Mutating a nanobody against FliW

The target was the flagellar assembly protein FliW from Micrococcales: MISSIHFLESLPGLSPATDFDLTSLDDAGLLFSLRGAQDSTRLFAIQPGPYFSEYEPTFGSEVLSALSLDGADDDRRAVLVIVTPSQPDTPATANLLAPLVVNTETGDALQVILEGASWPVRAPLVAA

The starting nanobody, numbered sequentially like the target rather than by an antibody scheme: EVQLVESGGGLVQAGGSLRLSCVASGISYGPSFMAWYRQPPGNERDWVATINVPVTAYADSVKGRFTVSRDNAKNTLYLQMNSLEPEDTATYYCWDIFREIWGQGTLVTVSS

A model of the two together, with the target as the first chain:
């Protein structure tokens, strides 16, 4: 399991933080914590496939090249989405519009905004 | 001040069944990411099952015998345990993954 992520560009609102420790928060590997390597910033992330079976984002060749990925089918390519934890009156949500693309061999990552797509920024994580 | 309270444990003979409950209080929208763990006497806590709605996963030792479910209206997580074996004897805990909160545990004893 990759344990560190280096964002090639800092996430919006988190500049200049680019280095995060990735930790699985469950033994099933379904929820992760991203913790800033130099500060107390903490984000949550999931692999979206198990939660959103129809979610199949595509990425441009410039994104894949920047991450040293050989193409869309590179087995080192991983996708994460940021999750906002539940609050007393709202469910947890996932940002499906702006996934994180990770090279699992190097730990390099980028957040990619899927322009032209209609994916929600706050997709609820609830029972169907 | 979210709290988790387990219940439903007790003494059961091998081959029997129990259903454990874990009630979350202090919130109206229950935790989306929950798990069951167990701690056998004299041992460390072992993972049993996870429910990250709608996804579930189980430890190999309990697959096919245990089922996790939840009732969002009651903020309650359930663990249905069938075909219990003496090796299932443990204190069972629920775990709120986001908040990193454990319940106090409920003891299950399976007699041979």

All the structures and binding effects here came from computation, not from measurement.

1. The first round made I97→L in the nanobody's CDR3, and the result was a far better predicted binder. Isoleucine had rested against the target's L25 and L31, and leucine kept both while also reaching D26. Leucine branches one carbon farther from the backbone, which may have suited this hydrophobic patch better. Elsewhere, the binder's T50 gained a hydrogen bond to target D26 and contact with L30, while CDR1 lost its backbone-to-backbone hydrogen bonds with target P88 and binder N52 lost its bond to target Y51. This design became the parent, the running best on which later mutations were made.

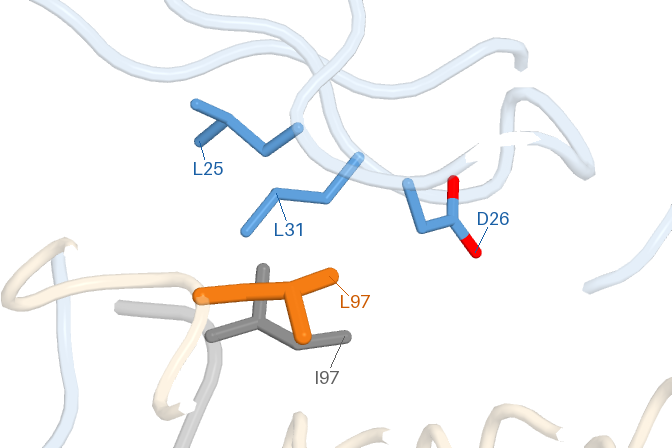
I97→L beside target L25, D26 and L31, with the old side chain in gray, the new one in orange and the target's residues in blue. Here and below, any dashes link polar atoms that lie close in one sampled model; the text counts only contacts that most of the models share.

2. F98→L, one position along CDR3, ranked far lower than the parent. The phenylalanine had lain among the target's L31, F44, V83, P85 and A92, with its backbone hydrogen-bonded to R42. With leucine, no reliable complex was predicted. In this parent, the smaller side chain may have been unable to span that broad nonpolar surface.

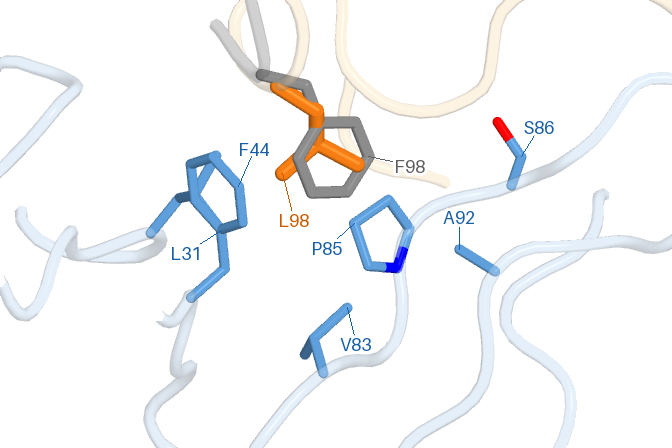
F98→L with target L31, F44, V83, P85, S86 and A92.

3. The CDR2 pair N52→H/P54→F gave a much poorer predicted binder. The asparagine had only grazed target Y51, and the proline had sat against target A127. Both replacements were bulkier, and the second also removed proline's restraint on the loop. The binder could no longer be placed with confidence, though neither mutation could be blamed individually.

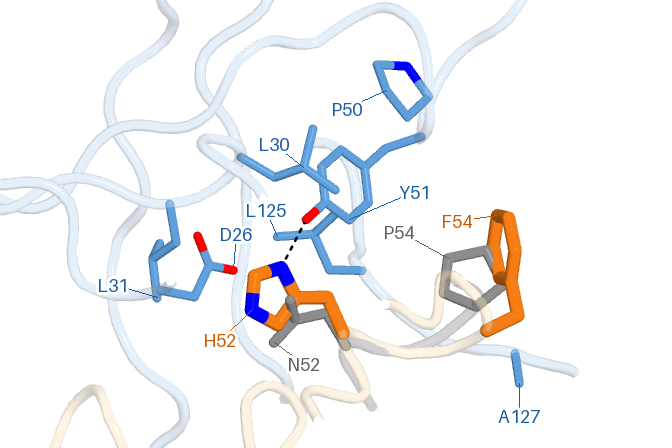
N52→H/P54→F among target residues including L30, Y51, L125 and A127.

4. With V55→R, also in CDR2, the design ranked far lower. Valine had nestled against the target's L30 and the helical residues P50 and Y51. A long, charged arginine was probably a poor match for that compact, largely nonpolar spot, and no convincing binding arrangement emerged.

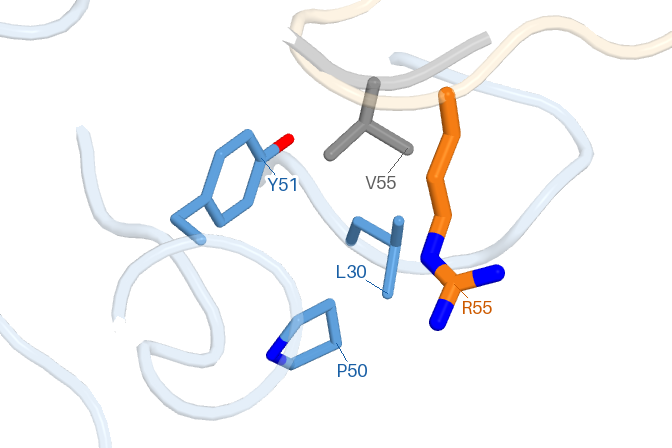
V55→R near target L30, P50 and Y51.

5. V55→F ranked far below the parent as well. Phenylalanine kept the position hydrophobic, yet valine's fit against target L30, P50 and Y51 again gave way to an uncertain complex. Taken with the arginine result, this suggested that the site had little room for a large side chain, charged or not.

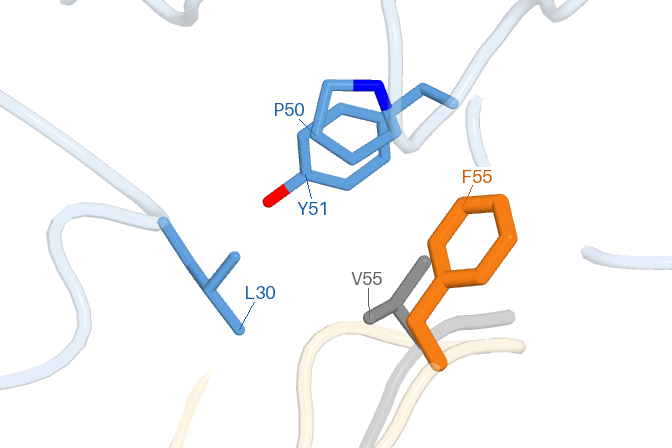
V55→F laid onto the parent's pose, with target L30, P50 and Y51.

6. Back in CDR3, F98→Y made a much poorer predicted binder. Tyrosine still touched the target's F44 and P85, but lost L31, V83, A92 and the backbone hydrogen bond to R42. Its only addition was a hydroxyl group, which is costly to bury without a partner and may have kept the ring from settling into these nonpolar surroundings.

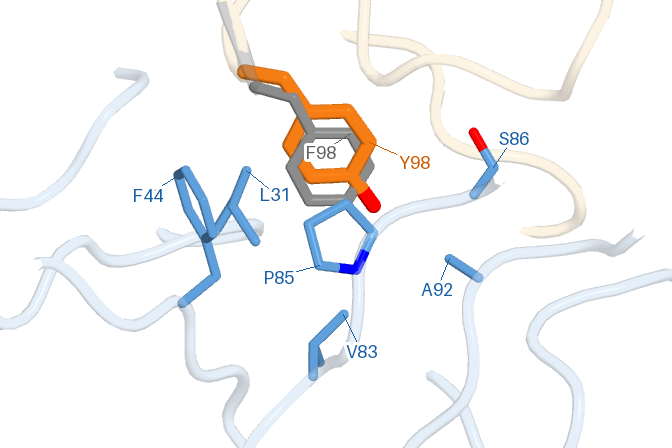
F98→Y with target L31, F44, V83, P85, S86 and A92.

7. W95→V, at the base of CDR3, ranked lower. Tryptophan had hydrogen-bonded to the backbone of target L25, whereas valine made no lasting contact. The binder's L97 also came away from target L25, D26 and L31. The small valine may have given the loop too little support, so that the damage spread to a neighbor.

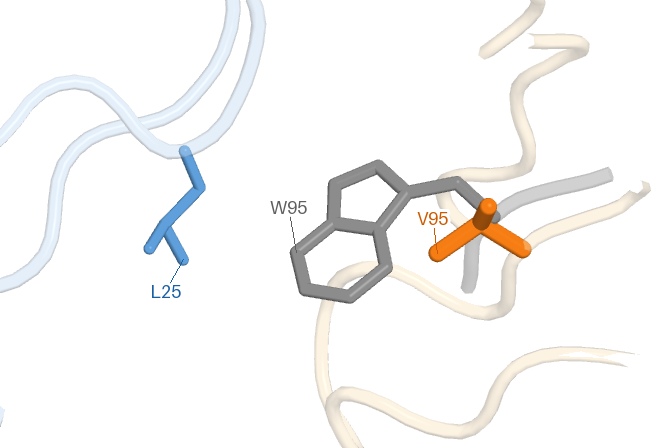
W95→V beside target L25.

8. The CDR3 mutation E100→Y dropped the design far down the ranking. Glutamate had formed salt bridges with the target's strand residues R35 and R42 while also touching L25. A neutral tyrosine could not supply that charge pairing, a likely reason why the model found no dependable placement for the binder.

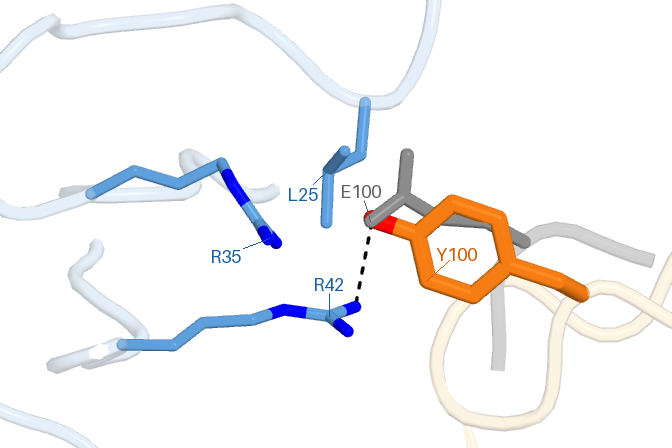
E100→Y with target L25, R35 and R42.

9. L97→V produced a far poorer predicted binder. Leucine had covered the target's L25, D26 and L31, and with valine the complex became too uncertain to interpret. Valine is shorter and, like the original isoleucine, branches right next to the backbone, so it plausibly lacked the reach to cover this patch.

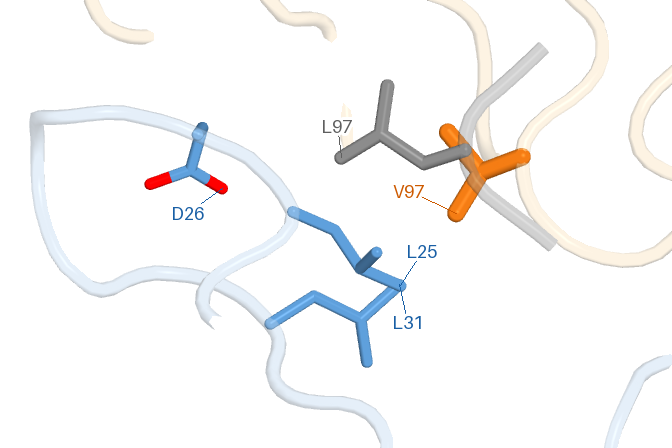
L97→V with target L25, D26 and L31.

10. In CDR1, S28→L ranked lower than the parent. Serine had only brushed target P88, and leucine found no consistent partner. With so little contact to lose, the interface offered no clear explanation for the drop.

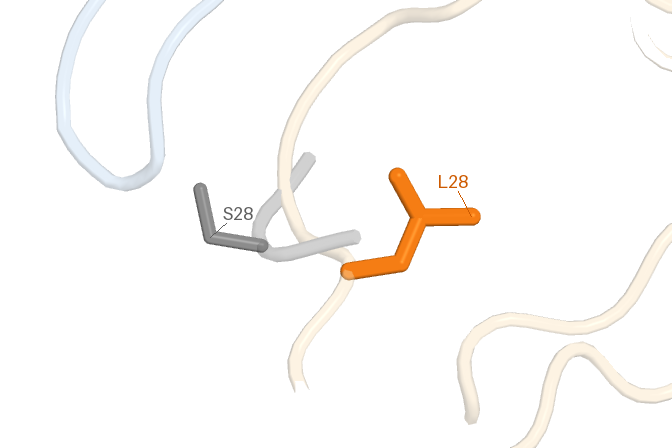
S28→L, with the old binder laid onto the new pose and no target residue close enough to draw.

11. F33→L, another CDR1 mutation, was a poorer predicted binder. The ring had touched both L31 and L125 on the target, but leucine reached only L31. The binder's F98 also lost its backbone hydrogen bond to target R42. The larger side chain seemed to be needed to bridge the two leucines, and perhaps to steady CDR3.

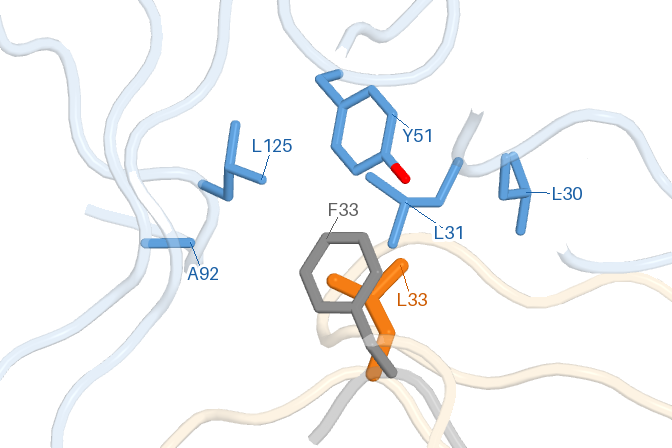
F33→L among target L30, L31, Y51, A92 and L125.

12. After E100→I, the design ranked much lower. Isoleucine could in principle have packed against target L25, but it could not replace the salt bridges to R35 and R42, and no trustworthy complex was predicted. An aromatic and an aliphatic replacement had now fared alike, pointing to the negative charge as the feature that mattered.

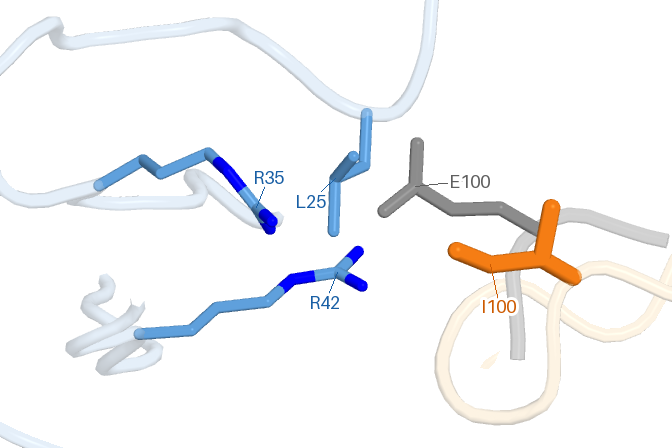
E100→I with target L25, R35 and R42.

13. Y29→E/N52→V, spanning CDR1 and CDR2, ranked higher. Position 29 moved from the target's P88 to S86 and Q87, polar neighbors that might suit a glutamate. At position 52, asparagine's glancing touch on target Y51 became valine packing against both L30 and Y51, adding a small hydrophobe to a nonpolar patch. The binder's F33, Y37 and P54 gained contacts with target A92, D27 and L125, respectively, while its F98 let go of V83 and A92. Either mutation or both could have driven the gain, and the pair was carried into the new parent.

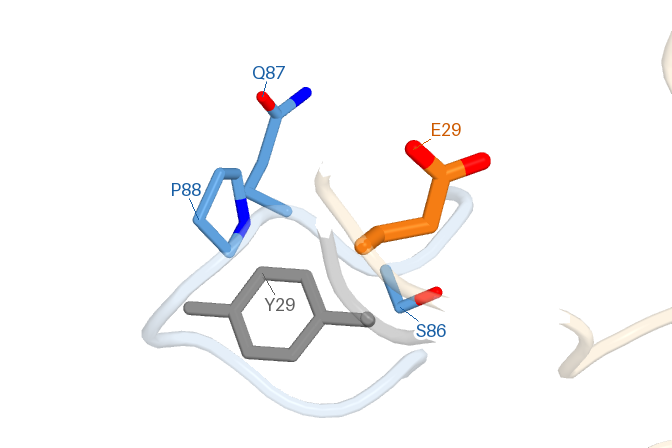
Y29→E with target S86, Q87 and P88, the old binder laid onto the new pose.

14. P54→Y in CDR2 gave a poorer predicted binder. Tyrosine kept proline's contacts with target L125, V126 and A127, and added both packing against Y51 and a hydrogen bond to its backbone. However, the binder's T50 lost its hydrogen bond to target D26, its Y37 lost packing on D27, and its V55 left A127. The local gains apparently did not make up for disturbing the rest of the interface.

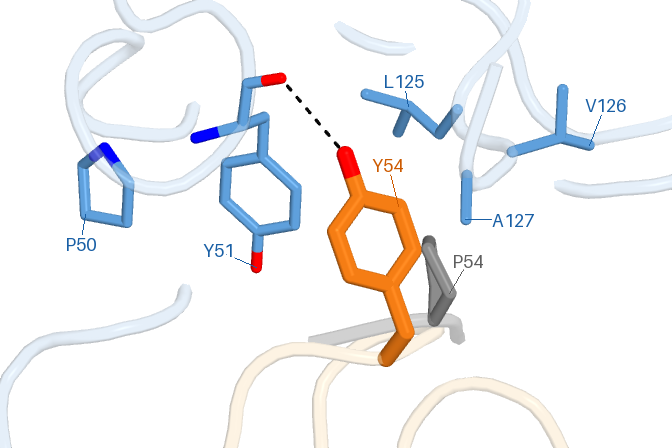
P54→Y with target P50, Y51, L125, V126 and A127.

15. Combining T50→Y/F98→M, in CDR2 and CDR3, left the design ranked far lower. Tyrosine touched target D26 and D27, but gave up threonine's hydrogen bond to D26 and its contact with L30. Methionine kept target F44 and P85 and added L31 and V83, but lost the backbone bond to R42. The whole binder shifted, its R99 gaining hydrogen bonds to target S86 while its Y37 lost hold of D27. The lost polar anchors may have mattered, but the two mutations' effects could not be separated.

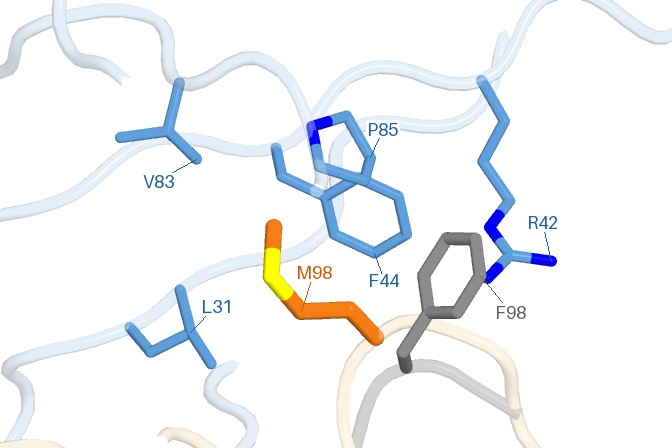
F98→M with target L31, R42, F44, V83 and P85.

16. F98→L, the mutation from round 2, ranked higher on the current parent and was carried forward. Leucine preserved phenylalanine's packing on target F44 and P85 and the backbone hydrogen bond to R42, so the contacts alone did not explain the gain. The difference from round 2 was the presence of Y29→E/N52→V. With that pair in place, the ring had already withdrawn from target V83 and A92, and a smaller hydrophobe may have been enough for what remained.

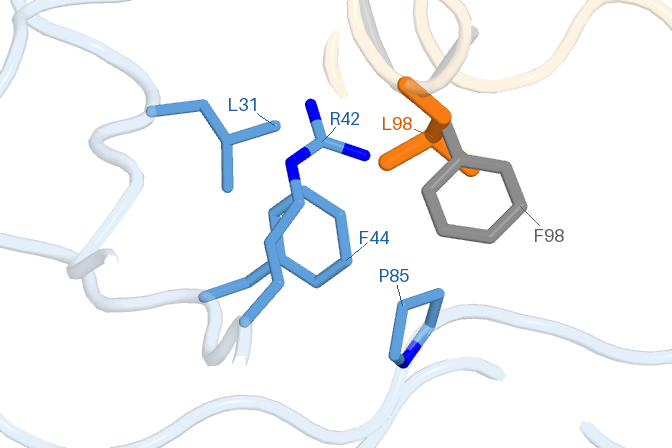
F98→L with target L31, R42, F44 and P85.

17. With L97→H, the nanobody became a far poorer predicted binder. Histidine stayed against target L25 and made a backbone hydrogen bond to R42, but lost D26 and L31. In the binder's framework, Y37 parted from target D27 and W47 from A28, and a few new contacts elsewhere did not compensate. A flat, polar ring seemed a poor substitute for leucine between two target leucines.

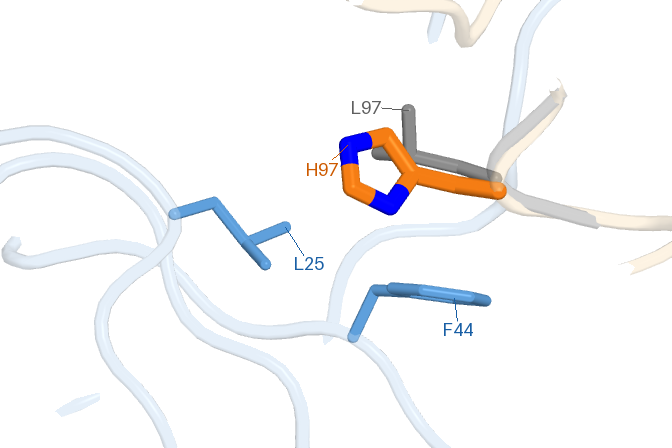
L97→H with target L25 and F44, the old binder laid onto the new pose.

18. W95→I ranked about level with the parent and was not kept. Like valine in round 7, isoleucine lost the hydrogen bond to the backbone of target L25 and made no stable contact of its own. This time the binder's L97 stayed in place, and its F33 merely traded target P85 for V83. The hydrogen bond therefore looked dispensable here, although either the larger side chain or the newer parent could have explained the difference from valine.

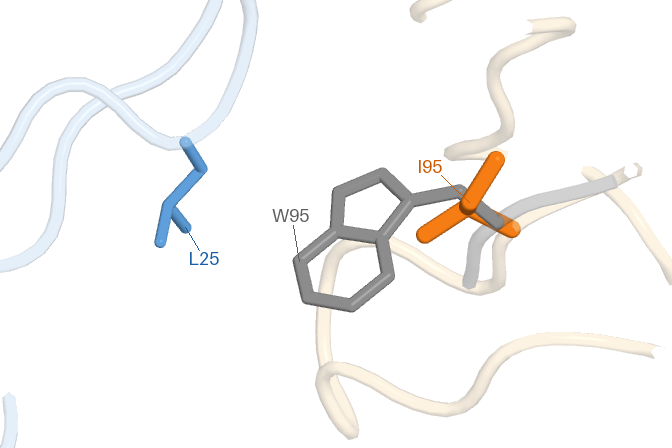
W95→I beside target L25.

19. S28→M left the ranking essentially unchanged, and the parent stayed. Methionine skimmed target P88 just as serine had, so its extra length added no useful packing at this edge of the interface.

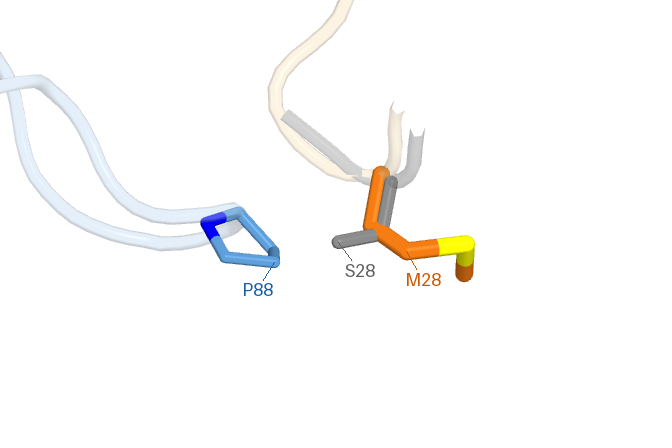
S28→M beside target P88.

The best design overall came from round 16. It carried Y29→E/N52→V/I97→L/F98→L and was a far better predicted binder than the start, with a confidently modelled interface.

Its sequence was: EVQLVESGGGLVQAGGSLRLSCVASGISEGPSFMAWYRQPPGNERDWVATIVVPVTAYADSVKGRFTVSRDNAKNTLYLQMNSLEPEDTATYYCWDLLREIWGQGTLVTVSS

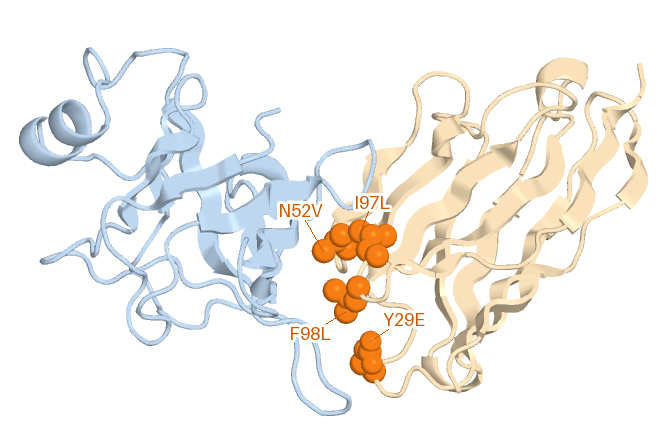
The final complex, with the target in pale blue, the binder in pale orange and the side chains that differ from the start as orange spheres.

Against FliW, the predictions favored closely fitted hydrophobic side chains flanked by polar anchors. In CDR3, that meant leucine at 97 against target L25 and L31, glutamate at 100 for target R35 and R42, and a nonpolar residue at 98 against target F44 and P85. Leucine was preferred at 98 only once Y29→E/N52→V was present. In CDR1, phenylalanine did better than leucine at 33, next to target L31. In CDR2, the best design placed small valines at 52 and 55 against target L30 and Y51, and proline at 54 along target L125 to A127. Its T50 and Y37 hydrogen-bonded to target D26 and D27, although neither was tested alone.

The predictions argued against large side chains at binder positions 54 and 55, a shorter or polar one at 97, tyrosine at 98 and any loss of the charge at 100. Position 95 tolerated isoleucine, though valine had hurt an earlier parent, and longer hydrophobes at 28 brought no benefit.